Changing an antibody Fv against an Arachidicoccus helix-turn-helix protein

The target is the Helicase Helix-turn-helix domain-containing protein from Arachidicoccus sp. BS20, possibly a single domain of it.

Target sequence: MRGTVEGHLMEFVPTGEVDISVFVTENELKELEKFMKKKPELSSSQIFSSFNEKYSHTQIIAVRLWLQSRSEEEKIAALE

Starting antibody Fv: VH: EVQLVESGGGLIQPGGSLRLSCAASGFTFSSYYMSWVRQAPGKGLEWVSVIRKSGSTYYADSVKGRFTISRDNSKNTLYLQMSSLRAEDTAVYYCARGYYNTFHYWGQGTMVTVSS VL: DIQMTQSPFTLSASVGDRVTITCRASQSIGGLLNWYQQKPGKAPKLLIYAAIMLRSGVPSRFSGSESGTDFTLTISSLQPEDFATYYCQQSYSIRATFGQGTKVEIK

The predicted pose of the binder on its target:
Amino acid sequence: MRGTVEGHLMEFVPTGEVDISVFVTENELKELEKFMKKKPELSSSQIFSSFNEKYSHTQIIAVRLWLQSRSEEEKIAALE
Amino acid sequence: EVQLVESGGGLIQPGGSLRLSCAASGFTFSSYYMSWVRQAPGKGLEWVSVIRKSGSTYYADSVKGRFTISRDNSKNTLYLQMSSLRAEDTAVYYCARGYYNTFHYWGQGTMVTVSS
Amino acid sequence: DIQMTQSPFTLSASVGDRVTITCRASQSIGGLLNWYQQKPGKAPKLLIYAAIMLRSGVPSRFSGSESGTDFTLTISSLQPEDFATYYCQQSYSIRATFGQGTKVEIK
């Protein structure tokens, strides 16, 4: 049940309808972002283990989806 | 409520051309990636093409050079212009909306039959 | 392109059975794996995204797991309405690819 509620909110993170701050603080986001950009091939389970379970799977997935959406926005901004 | 309605399917001879349309409603059309996914009778799903919010396009190798995806944000409509059609293009064509490459919403599909 | 290999192609099960479907990616995909359900004559329906995240409104008997490039969809207690074909699909690449599908037949 808890995962179902969190999953409902997460599907709106890439659209911008749910802010990433619902899942992570600004400092947590910076840490996860730096790590994921260096190791983009790692799964949520591998990242979970890499941080000694500091971040939940839900937090990790939310940041990954947020990064995907931001990468597209960065490309659009560069073209203008 | 999100709605996607495909149209423009039909019977066409090999080498012919056909344009599919997908009318979208219930969301801000210009804010989403839009995709075409097809399914040959009795077969699996095959991604065909995607158009990004920016207008950038990507195609499956099987259709590249023959199909053109486009969008008209003022009409909330996605298009697939198909040319040089082949028998293996016979399929139900679905319009799909999602973020990036996750397809949250699908239309009911329109059937394209390419036959002599 | 990233190949997605699904197994089995067909399975038969009784109501109440635990059903597991597997999907293997030809390379690492960062856990960005989706599962869809499709009933005859209908469009696909997204069940699970990011390998393990259940879409809102999908029954809790559905779950997903990942281990490296191997992914599973599990139905803990098969219901009559779960008769359908299931597809995995990677969302790691802009060039999406689907598995071949697994048809689940209910006895």
């Amino acid at each position: 049940m808890r995962g179902t509620v969190e999953g409902h909110l997460m599907e709106f993170v890439p659209t911008g309808e749910v802010d990433i701050s619902v899942f992570v603080t600004e400092n947590e986001l910076k840490e996860l972002e730096k790590f994921m950009k260096k190791k983009p091939e790692l799964s949520s389970s591998q990242i979970f283990s890499s941080f000694n379970e500091k971040y939940s799977h839900t937090q990790i997935i939310a940041v990954r989806l947020w990064l995907q959406s931001r990468s597209e926005e960065e490309k659009i901004a560069a073209l203008e | 409520e999100v709605q996607l309605v495909e149209s423009g399917g039909g019977l066409i001879q090999p080498g012919g051309s056909l344009r599919l349309s997908c009318a979208a409603s219930g969301f801000t059309f210009s804010s989403y990636y839009m995709s075409w996914v097809r399914q040959a009778p009795g077969k699996g799903l095959e991604w065909v093409s995607v158009i990004r919010k920016s207008g950038s396009t990507y195609y499956a190798d099987s259709v590249k050079g023959r199909f053109t995806i486009s969008r008209d944000n003022s009409k909330n409509t996605l298009y697939l212009q198909m040319s040089s059609l082949r028998a293996e293009d016979t399929a139900v064509y679905y319009c799909a909306r999602g973020y990036y490459n996750t397809f949250h919403y699908w239309g009911q599909g329109t059937m394209v039959t390419v036959s002599s | 392109d990233i190949q997605m290999t699904q197994s089995p192609f067909t399975l038969s099960a009784s109501v109440g059975d635990r059903v597991t479907i597997t999907c293997r990616a030809s390379q690492s995909i960062g856990g960005l794996l989706n599962w869809y359900q499709q009933k005859p004559g209908k469009a696909p329906k997204l069940l699970i995204y990011a390998a393990i995240m259940l879409r809102s409104g999908v029954p809790s008997r559905f779950s997903g797991s990942e281990s490296g490039t191997d992914f599973t969809l599990t139905i803990s207690s098969l219901q009559p309405e779960d008769f359908a074909t299931y597809y995995c699909q990677q969302s790691y690449s802009i060039r999406a690819t689907f598995g071949q599908g697994t048809k689940v037949e209910i006895k």

All structures and binding effects here come from computation, so please don't take them as lab results.

If the starting antibody is edited by L:G30->A, it is predicted to bind the target more strongly. (H: and L: mark the heavy and light chains, each numbered sequentially; target residues have no prefix.) This CDR-L1 glycine only grazes the E41 to S44 stretch and R64. Alanine does much the same and also brushes P40, while L:S28 gains a hydrogen bond to the E41 backbone and H:Y33 eases off E72. With so little new contact, the benefit may come from a stiffer loop. This becomes the parent, the design that further changes build on.

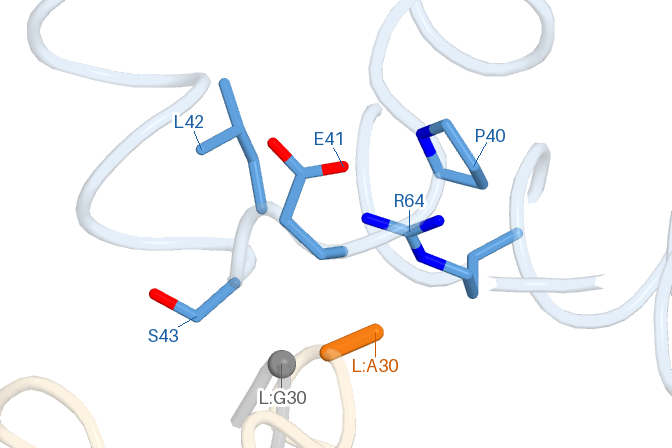
L:G30->A near target P40, E41, S43 and R64, with the old side chain gray, the new one orange and target residues blue. The close-ups each come from a single predicted structure, whose polar contacts are dashed; some don't hold up in repeat predictions, and the text doesn't count them.

The variant combining H:Y33->H, H:Y100->H and L:I52->A sharply reduces computed affinity. In the parent, H:Y33 in CDR-H1 skims E72, H:Y100 in CDR-H3 rests against Q68 and E72, and L:I52 in CDR-L2 covers H57 and I61. All three side chains shrink, but the variant cannot be placed reliably on the target, so none can be singled out. The parent stays.

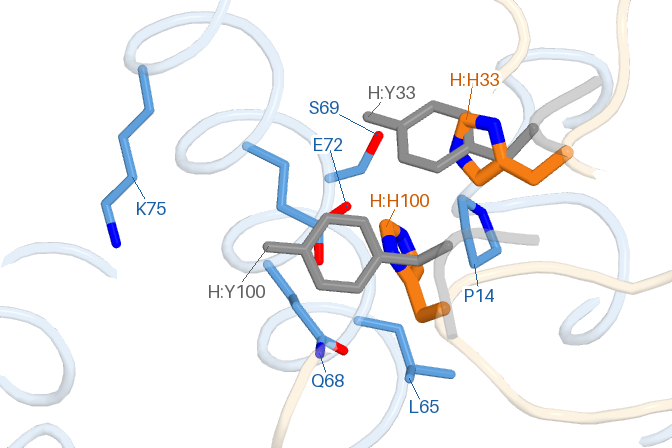
H:Y100->H and H:Y33->H with target P14, Q68, S69 and E72.

Honestly, the H:Y99->F mutant looks like a wash in the predictions. This CDR-H3 tyrosine lies against P14, and without its hydroxyl the ring also meets E11 and L65. The broader contact brings no clear gain, so the change is not kept.

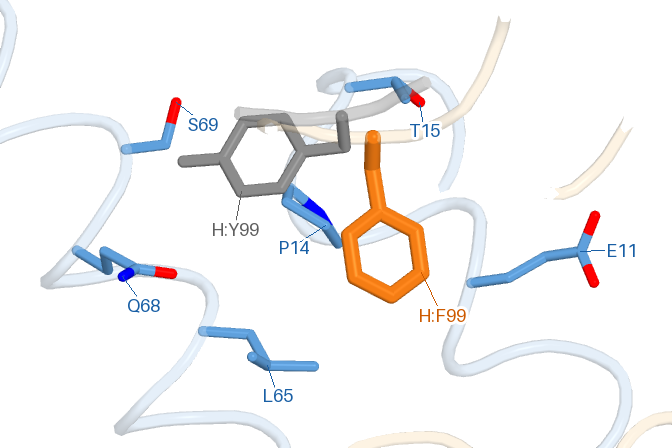
H:Y99->F among target E11, P14, T15 and L65.

As far as predicted binding goes, L:S56->R is about neutral. The CDR-L2 serine touches target H8, whereas arginine finds no lasting partner; elsewhere, L:A30 settles against R64. The contact with that histidine seems to count for little. Serine stays.

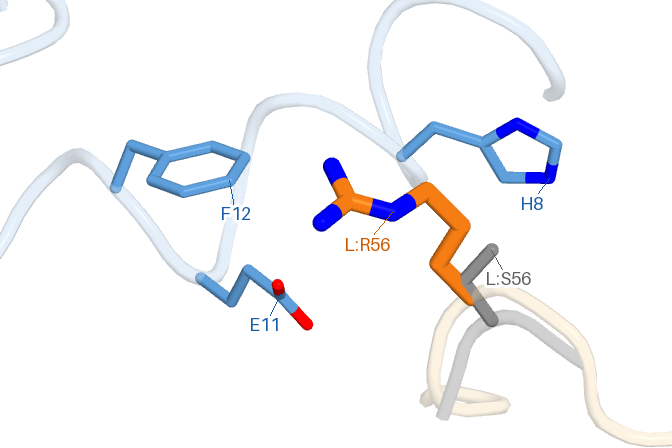
L:S56->R beside target H8, E11 and F12.

It seems that H:Y100->V, when placed in the parent, is favorable to modelled binding. Tyrosine leans on Q68 and E72, while valine sits against P14, Q68 and S69. A compact, branched side chain may fit better between the target's proline and helix. The L:S28 bond to E41 is lost, but this is the new parent.

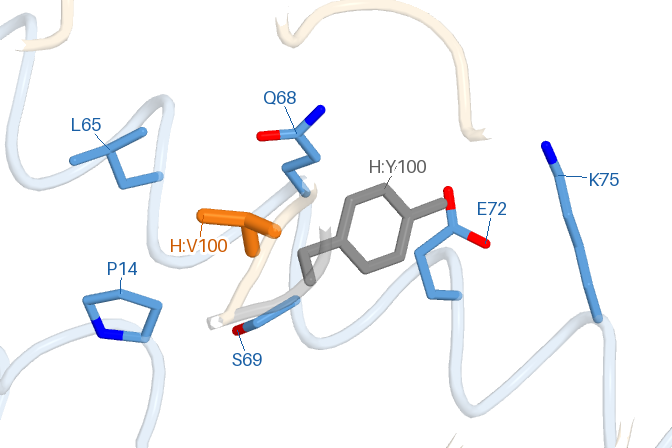
H:Y100->V with target P14, Q68, S69 and E72.

If this parent is edited by H:Y99->F, it is expected to bind about as strongly as before. The ring trades T15 and S69 for E11 and L65, keeping P14. H:Y33 gains a hydrogen bond to E72, but H:V100 leaves P14 and S69, and L:R55 loses its salt bridge to E11. These effects plausibly cancel, and tyrosine stays.

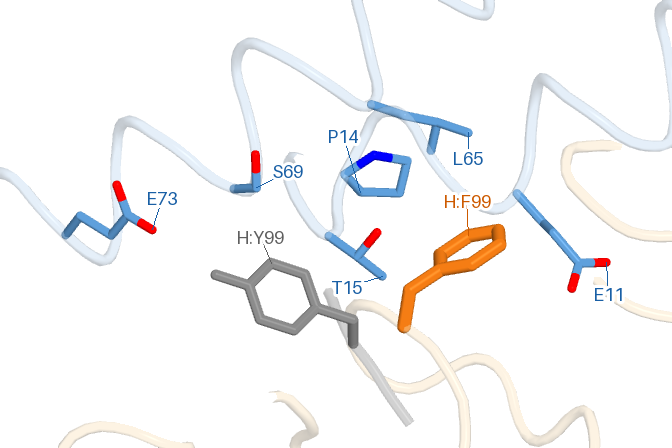
H:Y99->F near target E11, P14, T15, L65 and S69.

In the modelled complex, the H:Y32->E, H:Y99->F and L:A50->F variant is strongly affinity-reducing. No trustworthy structure emerges, which leaves only the parent's contacts as clues. H:Y32 in CDR-H1 touches T15 and hydrogen-bonds to E17, so glutamate there could be repelled. L:A50 in CDR-L2 already meets I61, so a ring could be crowded. Neither idea is tested separately, and the design is dropped.

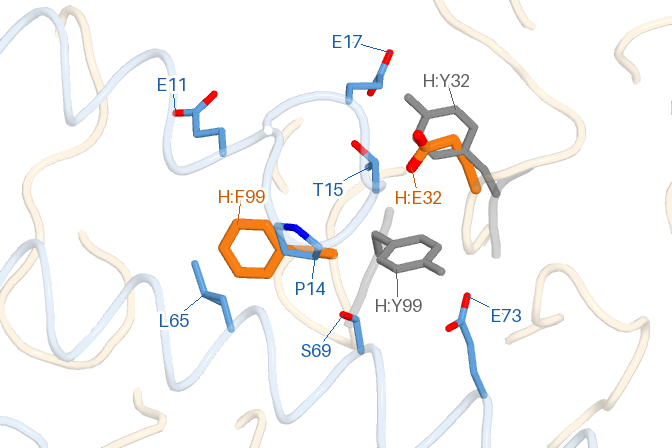
H:Y99->F and H:Y32->E with target E11, P14, T15 and E17.

The double mutant L:I52->L and L:I94->V looks like an improvement in predicted binding. Leucine keeps the H57 and I61 contacts, and neither residue at L:94, in CDR-L3, holds steadily to the target in this comparison. The visible gain is at framework residue L:E66, which now lies against S45 and hydrogen-bonds to its backbone. The light chain may seat better, though which change is responsible is unclear. Both carry forward.

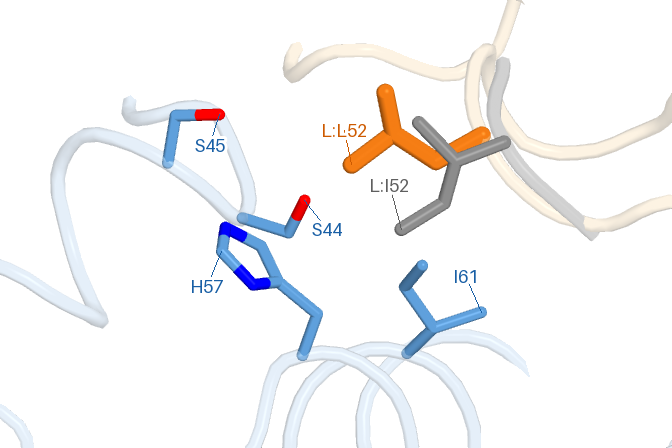
L:I52->L beside target S44, S45, H57 and I61.

For computed binding, L:Y49->K is highly detrimental. This framework tyrosine covers M10 and L65, and the lysine version has no dependable binding position. A flexible, charged side chain is probably a poor substitute for a ring on that hydrophobic patch, even with E11 nearby. The parent stands.

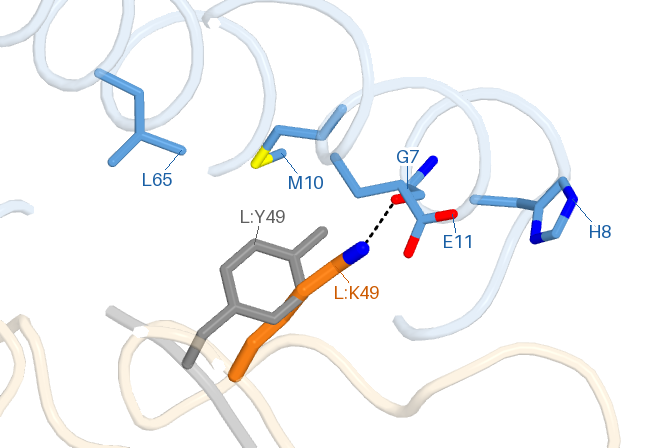
L:Y49->K near target G7, M10, E11 and L65.

It seems that H:Y32->R, H:S56->G and L:L32->Y, placed together in the parent, are very unfavorable to predicted binding. Arginine replaces the tyrosine's T15 contact and E17 hydrogen bond with a salt bridge to E17. Glycine in CDR-H2 gives up a hydrogen bond to E73. In CDR-L1, where leucine touches R64, tyrosine also reaches L65 and Q68. Other contacts form with I76, E41 and R64, while H:V100 loses P14. So many apparent gains leave the drop poorly explained, and nothing is kept.

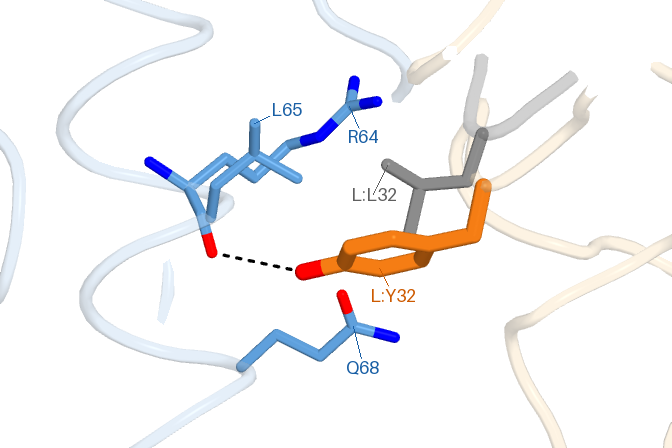
L:L32->Y with target R64, L65 and Q68.

If the parent is edited by L:L32->Q alone, it is predicted to bind far less strongly. Glutamine still lies along R64 and adds a hydrogen bond to Q68, but the antibody shifts. The L:S91 backbone loses its own bond to Q68, H:V100 leaves S69, and L:Y49 leaves L65. The new polar contact apparently costs more than it returns, so leucine stays.

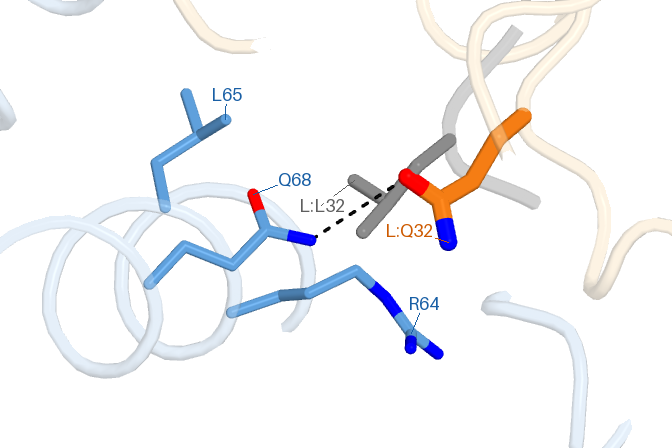
L:L32->Q beside target R64, L65 and Q68.

For the modelled complex, L:L32->V is a strongly affinity-reducing change. Valine is hydrophobic but shorter, and scarcely reaches R64 or Q68. The antibody moves again, picking up contacts at E72, L65 and E41 while H:Y99 loses T15 and H:V100 loses P14 and S69. Taken with glutamine, this suggests that leucine's shape and nonpolar character both help set the binding orientation. The parent is retained.

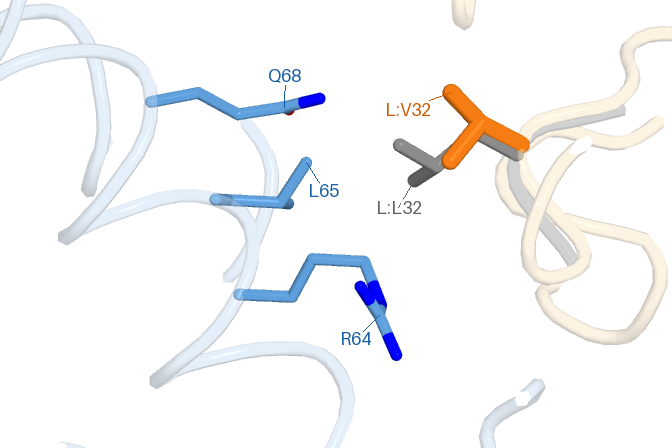
L:L32->V near target R64, L65 and Q68.

Honestly, the L:A30->F and L:A50->E mutant looks like a big step backward in the predictions. In the parent, L:A30 sits against E41 and R64, and L:A50 against I61. The variant's structure is too uncertain to read, but bulk at the first site or a charge beside isoleucine could each be the problem. Both alanines stay.

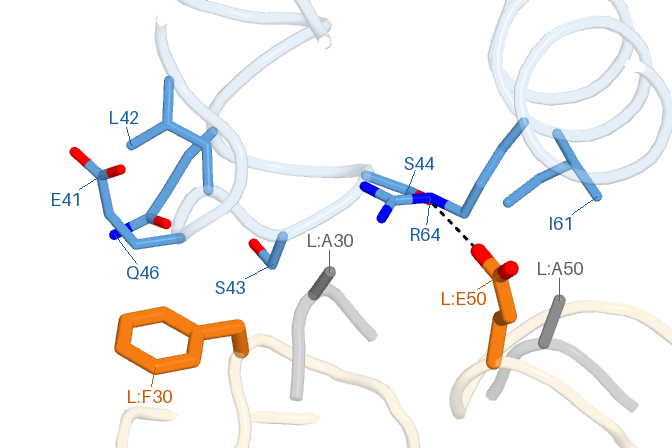
L:A30->F and L:A50->E with target E41, S43, I61 and R64.

As far as modelled binding goes, combining L:G31->L, L:Y49->N and L:S56->D is severely detrimental. The parent's CDR-L1 glycine just brushes S43, its tyrosine covers M10 and L65, and its serine hydrogen-bonds to target H8. No convincing complex is found. Losing the ring would fit the lysine result, but crowding at L:31 or the new charge could also contribute. The design is set aside.

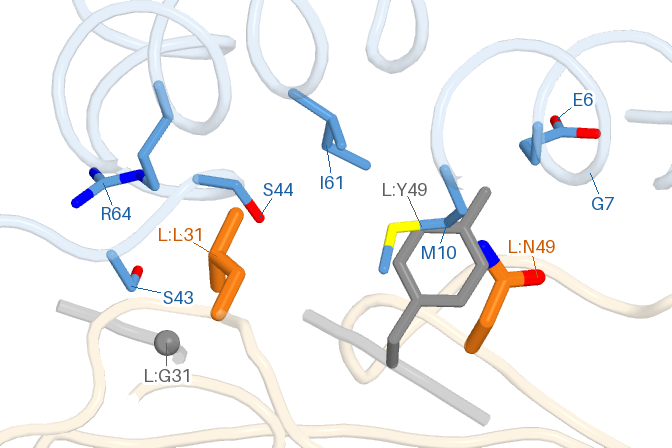
L:Y49->N and L:G31->L with target G7, M10, S43 and I61.

It seems that H:R52->L, H:Y99->F and H:H104->D, placed together in the parent, are favorable to computed binding. In CDR-H2, arginine hardly engages E72 and E73, whereas leucine rests against both, presumably along their carbon stems. Phenylalanine again trades T15 and S69 for E11 and L65, and H:K53 gains a hydrogen bond to the P14 backbone. In CDR-H3, aspartate replaces a histidine contact on E11 with a nearby like charge, so it may be merely tolerated. L:R55 also loses its E11 salt bridge and L:Y49 leaves L65. All three changes enter the parent.

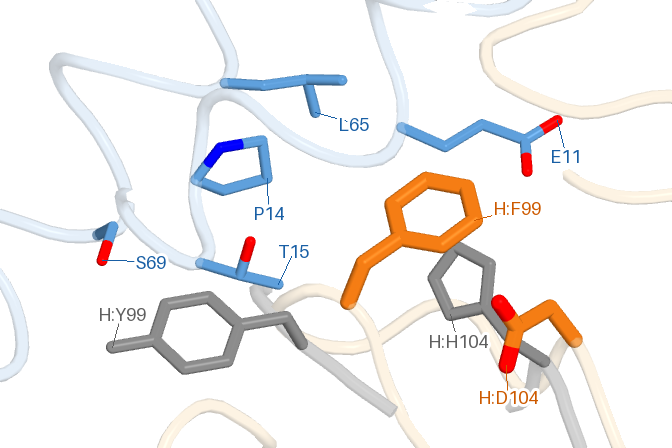
H:Y99->F and H:H104->D with target E11, P14, T15 and L65.

If this parent is edited by H:F99->Y, it is expected to bind less strongly. Tyrosine keeps E11 and P14 but loses L65, while H:Y33 comes against E72. Phenylalanine is therefore preferred here and stays, perhaps because it suits L65. Since it made the same contact in two neutral designs, its benefit appears to depend on the surrounding changes.

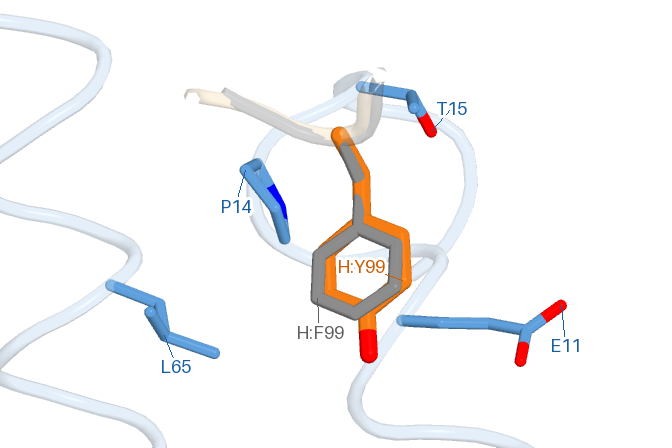
H:F99->Y near target E11, P14, T15 and L65.

The best design overall carries L:G30->A, L:I52->L, L:I94->V, H:R52->L, H:Y99->F, H:Y100->V and H:H104->D. It is predicted to bind far better than the start, with a confidently modelled interface.

Its sequence: VH: EVQLVESGGGLIQPGGSLRLSCAASGFTFSSYYMSWVRQAPGKGLEWVSVILKSGSTYYADSVKGRFTISRDNSKNTLYLQMSSLRAEDTAVYYCARGFVNTFDYWGQGTMVTVSS VL: DIQMTQSPFTLSASVGDRVTITCRASQSIAGLLNWYQQKPGKAPKLLIYAALMLRSGVPSRFSGSESGTDFTLTISSLQPEDFATYYCQQSYSVRATFGQGTKVEIK

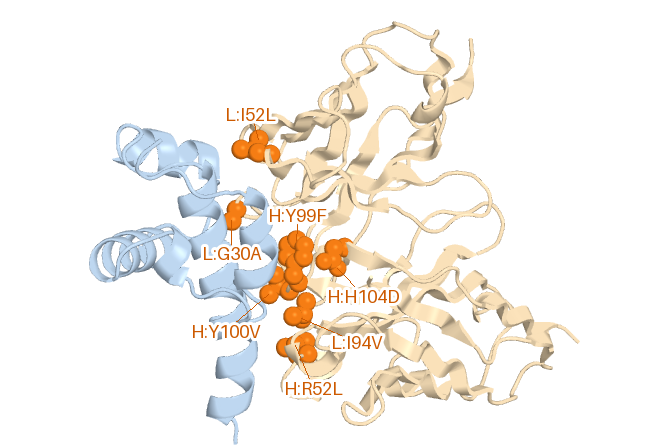
The final complex, with the target pale blue, the binder pale orange and side chains that differ from the start as orange spheres.

For this target, the predictions favor closely fitted nonpolar side chains supported by hydrogen bonds. In CDR-H3, that means phenylalanine at H:99 against E11, P14 and L65, and compact valine at H:100 against P14, Q68 and S69. In the light chain, they favor leucine at L:32 on R64, the L:Y49 ring on M10, and alanine over glycine at L:30. L:A50, L:L52 and L:M53 cover the M10, H57 and I61 surface, and H:L52 meets E72 and E73, though neither new leucine is tested alone. Polar support comes from H:Y32 at E17, H:Y33 and H:N101 at E72, H:K53 and H:S54 at E73, L:E66 at S43 to S45, and the CDR-L3 backbone at Q68.

The predictions argue most directly against glutamine or valine at L:32 and lysine at L:49. Bulk at L:30 and bulk or charge at L:50 also look risky, though only from combined changes. An added hydrogen bond or salt bridge is no guarantee of better predicted binding, especially when existing contacts are lost along the way.